# Fitting a nanobody to L-rhamnose mutarotase

How does a protein grip a surface that is both oily and charged? This site on bacterial L-rhamnose mutarotase posed that problem, with leucine and aromatic side chains lying among arginines and an acidic loop. Covering nonpolar groups usually pays, while taking water away from charges carries a cost.

The target sequence: MEIRNQESRISNSQEQSMFSRGLCMKLRPGCYAEYKRYHDELWPELAKSMSDNDVSMAIFRHGDRLFLHTAAPSEEHWARSRNVDVLDKWHEVMKALLETDENGEIIFDDLETAFEFGIFKD

The starting nanobody: QVQLQESGGGLVQAGDSLRLSCAASGRNFRFGAMGWFRQAPGKEREFVAASNGITEYADSVKGRFTISRNNAKNTVYLQMNSLKPEDTAVYYCVALQPLYGRISPGSDDGKYWGQGTQVTVSS

The two are predicted to dock like this:
């Protein structure tokens, strides 16, 4: 096969294309300022891993909820970006700031995609 | 509540093949990664294979086992060929929460586990 999908080239190139994900998390009471500080001063190893793999990420706050959108050129780019030595330590810090379940794991809710356009549709 | 349900285990002879399946259910269950560990009696749980956009295998199973994943069904498979008596173990499905890294030995952070399925390989 000359490319991943010839009809994708005509309309778009999606077959093994853009990875994107939407997630919701909940802050523990009083923790937004510290949560923001950790992200404003993101650990260099995490920042480098994401930039090296072309990961984009935005996190928005409404009340005690945080809404994360992340995107990468492929699921493989995303997976490589998460293979960084300090990530487990980062999540231990985040568990102190975010609501966790009965097993002590951060509660994530998947956000259903309602619409995508532009680079997220490619 | 997240649940992982394995199937496909059993008793086979050396040289045979088996295919394990693991289906995830529960709310918001699009996992970042899925994979397999195994544990023989009296031994530590060991990594077998994982799929997270990149496939990884333990050295002891490379070339014999193949992991695959059906994201639409939130299901992971382990095709086990050329089985040996030393493959005898309880095989556990594992799924990793979003935003976590790779499924690796020695870390339980961010993981959900199935109850296990017995694979017994007789000589």
């Amino acid at each position: 096969m000359e490319i991943r999908n010839q009809e994708s080239r005509i309309s778009n190139s999606q077959e093994q294309s853009m990875f994107s994900r939407g997630l919701c998390m909940k802050l523990r009471p009083g923790c937004y300022a510290e949560y923001k500080r950790y992200h404003d001063e993101l650990w260099p190893e995490l920042a480098k891993s994401m930039s090296d793999n072309d990961v984009s990420m935005a996190i928005f706050r409404h009340g005690d909820r945080l809404f994360l959108h992340t995107a990468a050129p492929s699921e493989e780019h995303w997976a490589r970006s998460r293979n960084v030595d300090v990530l487990d330590k980062w999540h231990e810090v985040m568990k102190a700031l975010l609501e966790t379940d009965e097993n002590g794991e951060i509660i994530f809710d998947d956000l259903e995609t309602a619409f995508e356009f532009g680079i997220f549709k490619d | 509540q997240v649940q992982l349900q394995e199937s496909g285990g059993g008793l086979v002879q050396a040289g045979d093949s088996l295919r394990l399946s693991c289906a995830a259910s529960g709310r918001n269950f699009r996992f970042g990664a899925m994979g397999w560990f195994r544990q023989a009696p009296g031994k530590e749980r060991e990594f077998v294979a994982a799929s997270n956009g990149i496939t990884e295998y333990a050295d002891s199973v490379k070339g014999r086992f193949t992991i695959s994943r059906n994201n639409a069904k939130n299901t992971v498979y382990l095709q086990m060929n050329s089985l040996k008596p030393e493959d005898t173990a309880v095989y556990y499905c594992v799924a990793l929460q979003p935003l976590y890294g790779r499924i690796s030995p020695g870390s339980d952070d961010g993981k959900y586990w199935g109850q296990g399925t017995q694979v017994t390989v007789s000589s």

All structures and outcomes here were computed, with binding judged from predicted interfaces rather than measured. Residues are numbered sequentially along each chain, without an antibody numbering scheme. Each variant was made from, and compared with, the best design so far, which we will call the working design.

## 1. Ser107→Ile

We began in the nanobody's third binding loop, CDR3, where Ser107 made a hydrogen bond to target Asp88. Isoleucine here was predicted to destabilize the complex severely. The variant had no reliable binding pose, so its contacts could not be read. A branched, oily side chain may have fitted poorly beside a carboxylate.

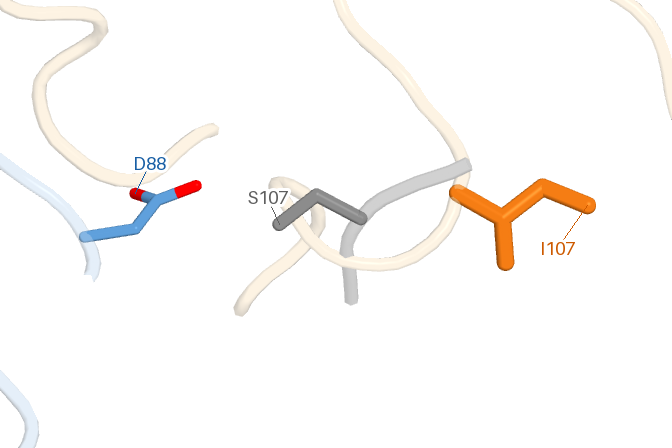
Ser107→Ile overlaid on the earlier pose near target Asp88, with the old side chain gray, the new one orange and target residues blue. Dashes in these pictures mark polar contacts in a single prediction; a bond that most other predictions lack is treated as absent in the text.

## 2. Gly110→Asn

Further along CDR3, Gly110 hydrogen-bonded through its backbone to target Glu105. The calculation strongly disfavored asparagine, and no convincing pose emerged. Perhaps a backbone this close to the target left little room for a side chain.

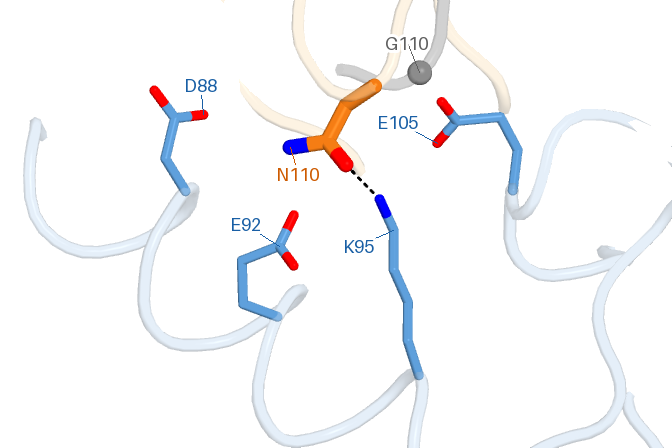
Gly110→Asn with target Asp88, Glu92, Lys95 and Glu105.

## 3. Gly110→Val

The same glycine, with its bond to target Glu105, next became valine. This was computed to be highly unfavorable, again leaving the pose uncertain. Since polar and nonpolar replacements fared alike, glycine's small size or backbone freedom was probably what mattered.

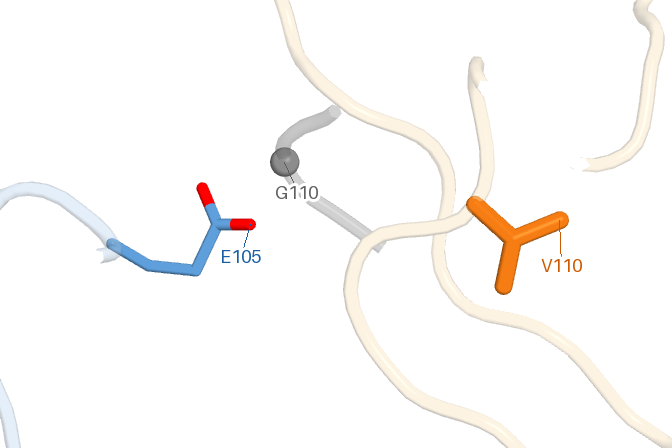
Gly110→Val overlaid on the earlier pose beside target Glu105.

## 4. Leu99→Phe

Leu99 of CDR3 nestled against target Leu23, Trp78 and Phe108, while its backbone hydrogen-bonded to target Arg82 and His91. Phenylalanine was predicted to be very harmful. The model could not place the nanobody with confidence, which suggested that this hydrophobic pocket could not accommodate a larger, rigid ring.

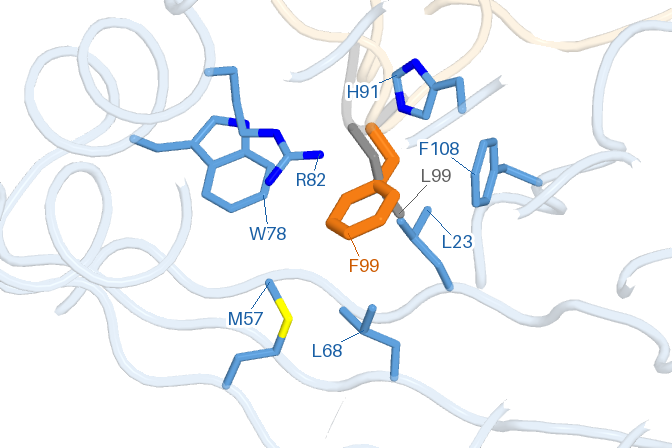
Leu99→Phe among target Leu23, Met57, Leu68, Trp78, Arg82, His91 and Phe108.

## 5. Arg30→Pro

In CDR1, Arg30 made backbone hydrogen bonds to target Arg21 and Asp110, with its positive charge close to that of Arg21. Proline was predicted to be harmless but no better, so the working design stayed unchanged.

The proline rested on target Asp110, and binder Phe31 gained contact with target Phe19, Arg21 and Leu23. That packing and the relief of repulsion may have offset the loss of the hydrogen bonds and of binder Pro98's contact with target Arg21.

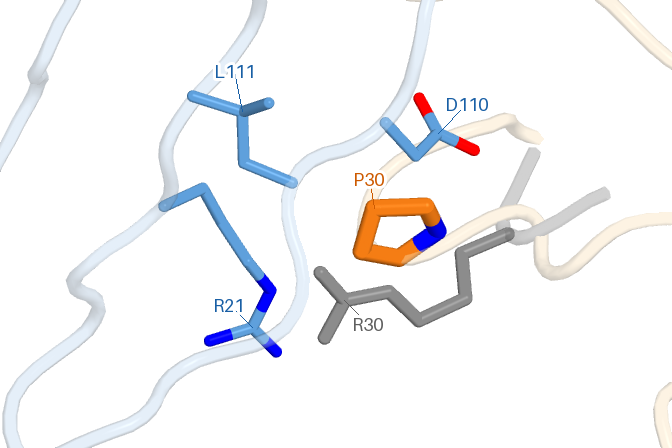
Arg30→Pro with target Arg21, Asp110 and Leu111.

## 6. Phe29→Ala

Next door in CDR1, Phe29 only grazed target Asp110. Trimming it to alanine was computed to be favorable, and this variant became the working design.

Ala29 lay against target Phe108 and Asp109, and binder Tyr112 gained packing with target Glu105. Removing a bulky ring that made little contact apparently let CDR1 settle against the target's loop.

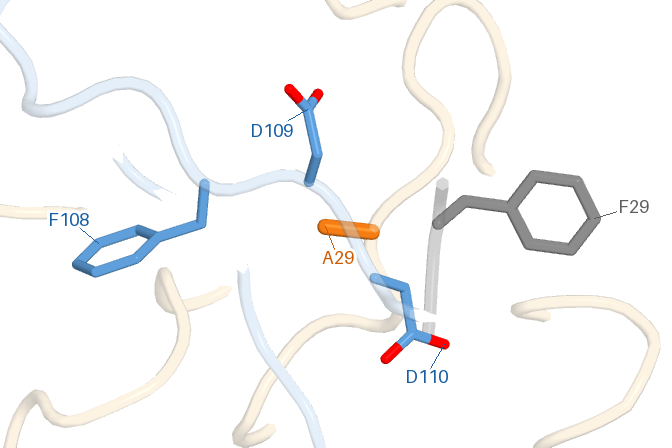
Phe29→Ala with target Phe108, Asp109 and Asp110.

## 7. Gln97→Pro

Gln97 in CDR3 touched target Phe108 and hydrogen-bonded to the backbone of target Ile106. The calculation favored proline, and the mutation was carried forward alongside Ala29.

Pro97 kept the Phe108 contact and gave up the hydrogen bond. Binder Tyr100 now bonded to that same Ile106 backbone and to target Glu105, while binder Arg102 bonded to target Asn83. Proline restricts the backbone, so it may have held CDR3 in a shape that served its neighbors.

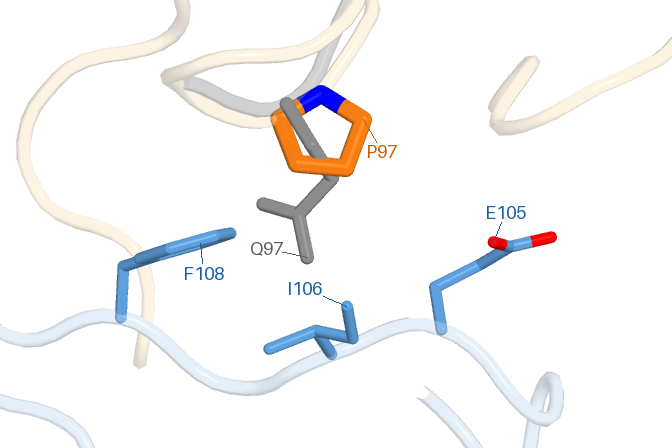
Gln97→Pro with target Glu105, Ile106 and Phe108.

## 8. Pro98→Ser

The adjacent CDR3 residue, Pro98, sat against target Arg21, Leu23 and Phe108. Its replacement with serine was predicted to destabilize the complex and was not kept.

Serine still touched Leu23 and Phe108 but lost Arg21. CDR1 made new contacts with the target's loop, while binder Arg30 lost both backbone hydrogen bonds. The proline ring probably supplied both nonpolar surface and a firm loop shape.

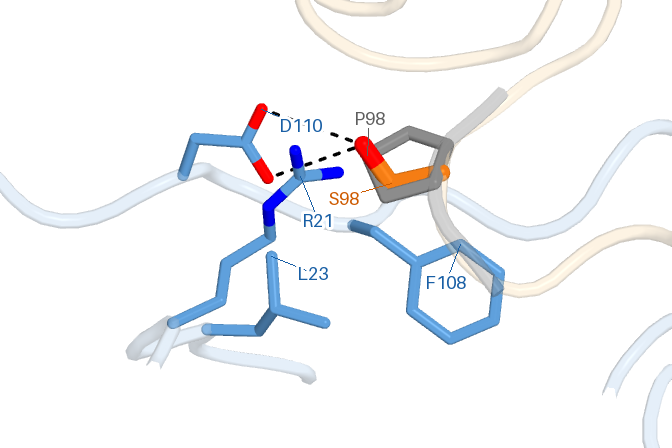
Pro98→Ser with target Arg21, Leu23, Phe108 and Asp110.

## 9. Arg102→Pro

Arg102 of CDR3 lay against target Asn83 and hydrogen-bonded to it. Proline at this position was computed to be unfavorable, and arginine stayed.

Pro102 touched target Arg82 and Asn83 without the hydrogen bond. Farther away, CDR1 contacts rearranged and binder Ile54 lost target Ala79. Stiffening this part of the loop may have shifted how the whole nanobody sat.

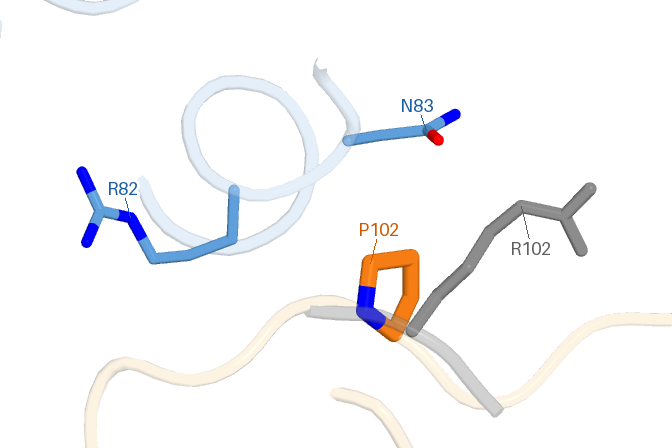
Arg102→Pro with target Arg82 and Asn83.

## 10. Pro98→Arg

We returned to binder Pro98, still against target Arg21, Leu23 and Phe108. Arginine was heavily disfavored by the calculation and yielded no dependable pose. Like serine, it removed the ring, but it also brought bulk and positive charge toward Arg21 and a nonpolar patch, which could explain the larger penalty.

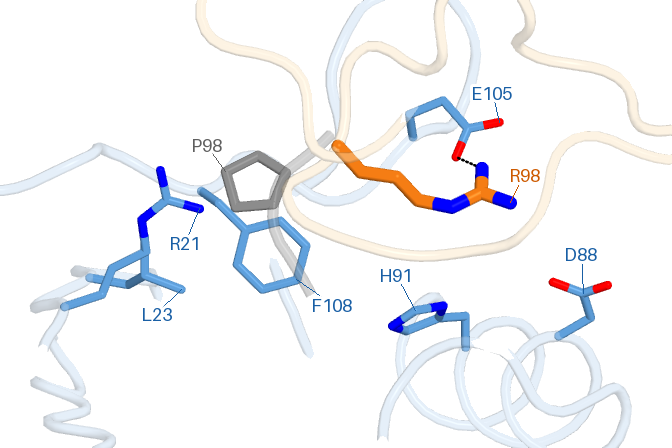
Pro98→Arg with target Arg21, Leu23, Asp88, His91, Glu105 and Phe108.

## 11. Leu99→Glu

Binder Leu99 still occupied the pocket of target Leu23, Trp78 and Phe108, its backbone bonded to target Arg82. Glutamate was predicted to destabilize the complex greatly and was set aside.

Glu99 formed a salt bridge with Arg82 and a hydrogen bond to target His91, but lost Leu23 and Trp78. Those polar contacts apparently could not repay the lost packing and the cost of burying a charge. Taken with phenylalanine, this suggested that the pocket selected for both shape and hydrophobicity.

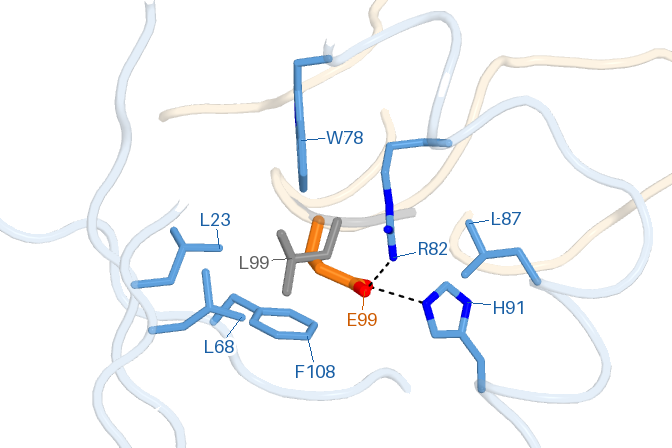
Leu99→Glu among target Leu23, Leu68, Trp78, Arg82, Leu87, His91 and Phe108.

## 12. Arg30→Tyr

Binder Arg30 now lay against target Arg21, besides making backbone bonds to it and to target Asp110. Tyrosine was predicted to be harmful, so the working design stood.

Tyr30 touched only Asp110, while binder Asn28 gained bonds to the target's backbone and CDR3 lost contacts with target Asp88. Proline had also given up Arg30's bonds, in an earlier design, but came with new packing by binder Phe31. Tyrosine may have lacked such compensation.

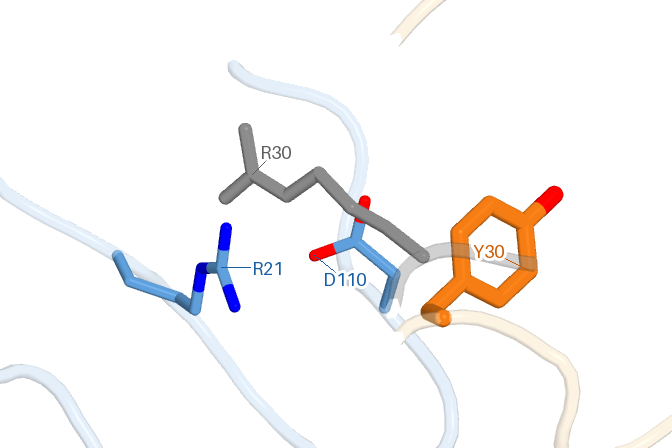
Arg30→Tyr with target Arg21 and Asp110.

## 13. Asn28→Ala

Asn28 in CDR1 merely brushed target Ile107 and Phe108. Alanine was predicted to be helpful, and it joined Ala29 and Pro97 in the working design.

Ala28 made no lasting contact with the target. Binder Lys111 came to rest on target Glu105, though near the like charge of target Lys95. Meanwhile, the hydrogen bonds from binder Arg102 to target Asn83 and from binder Ser107 to target Asp88 disappeared, so neither seemed essential. The contacts did not explain the gain.

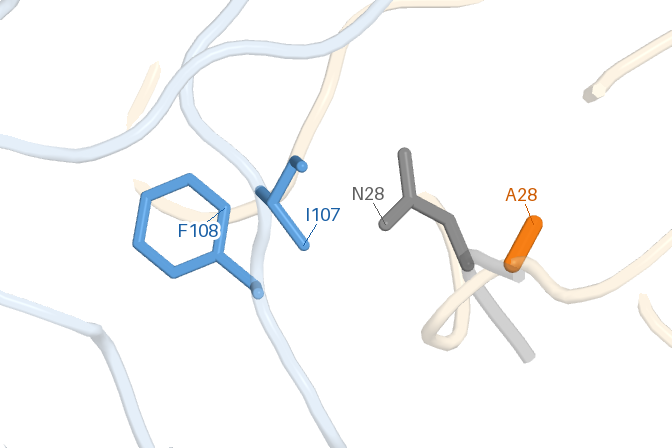
Asn28→Ala with target Ile107 and Phe108.

## 14. Gly53→Ile

In CDR2, Gly53 skimmed Glu75, Glu76 and Ala79 on a target helix. The calculation disfavored isoleucine, and glycine remained.

Ile53 pressed against Glu75, and new contacts appeared elsewhere, including a salt bridge from binder Arg30 to that glutamate. Covering an acidic residue with a hydrocarbon, or losing glycine's flexibility, may have outweighed these additions.

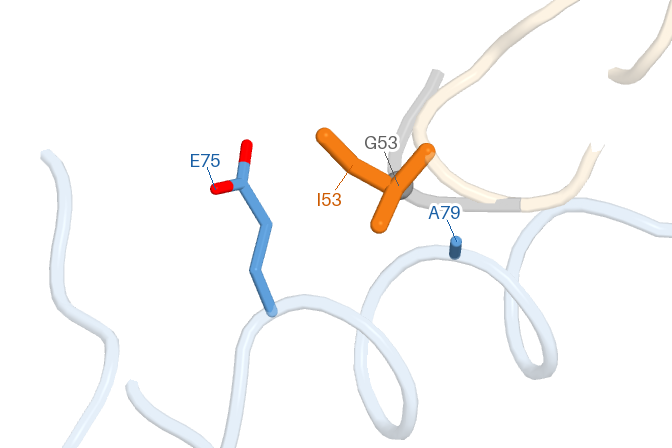
Gly53→Ile with target Glu75 and Ala79.

## 15. Tyr100→Lys

Tyr100 of CDR3 lay against target His91 and Phe108 and hydrogen-bonded to target Glu105 and the Ile106 backbone. Exchanging it for lysine was computed to be unfavorable, so tyrosine was retained.

Lys100 kept His91 and formed a salt bridge with Glu105, but it lost Phe108 and the Ile106 bond and approached the positive charge of target Lys95. Tyrosine's ring and hydroxyl probably matched this mixed surface better.

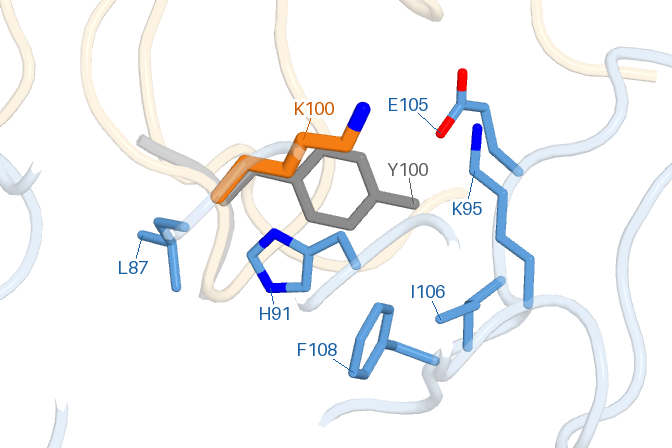
Tyr100→Lys with target Leu87, His91, Lys95, Glu105, Ile106 and Phe108.

## 16. Gly53→Leu

Binder Gly53, in light contact with target Glu75, Glu76 and Ala79, was also changed to leucine. This was predicted to destabilize the complex and was not adopted.

Leu53 reached Glu75 and Ala79, while neighboring binder Ile54 lost target Arg80. As with isoleucine, hydrophobic bulk seemed poorly suited to this acidic stretch of helix.

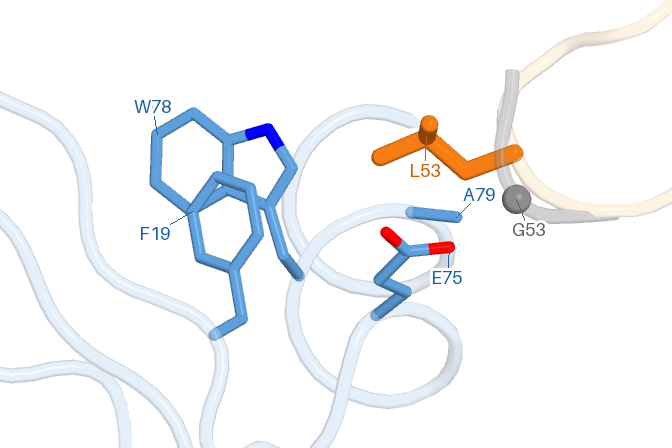
Gly53→Leu with target Phe19, Glu75, Trp78 and Ala79.

## What the target asked of a binder

The best design was variant 13, carrying Asn28→Ala/Phe29→Ala/Gln97→Pro. It was computed to be far more favorable than the start, with a confidently predicted interface.

The final nanobody: QVQLQESGGGLVQAGDSLRLSCAASGRAARFGAMGWFRQAPGKEREFVAASNGITEYADSVKGRFTISRNNAKNTVYLQMNSLKPEDTAVYYCVALPPLYGRISPGSDDGKYWGQGTQVTVSS

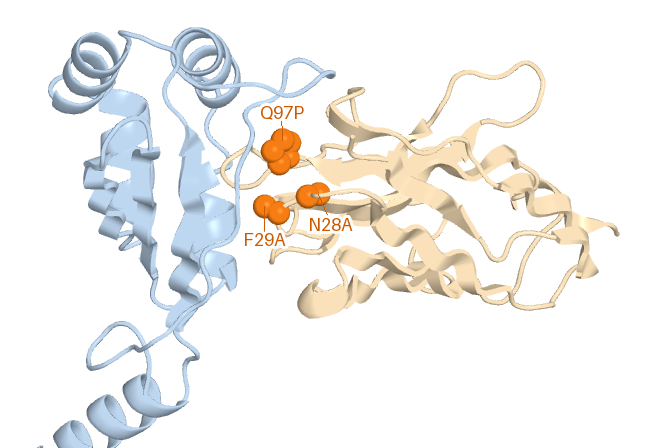
The final complex, with the target pale blue, the binder pale orange and the side chains that differ from the start as orange spheres.

The predictions favored an interface centered on CDR3. Binder Pro97 and Pro98 offered compact rings to target Phe108, Leu99 fitted between target Leu23, Trp78 and Phe108, and Tyr100 combined aromatic packing with hydrogen bonds to the target's loop. Around this core, the calculation preferred alanine at binder positions 28 and 29 and glycine at 53 and 110. Serine at 107 and arginine at 102 beat the single alternative tried at each, while arginine at 30 tied with proline and beat tyrosine.

The predictions argued against bulk at the glycines or position 107, losing the ring at 98, and putting a larger ring or a charge at 99. Even new salt bridges, at binder positions 99 and 100, did not make up for the packing they replaced.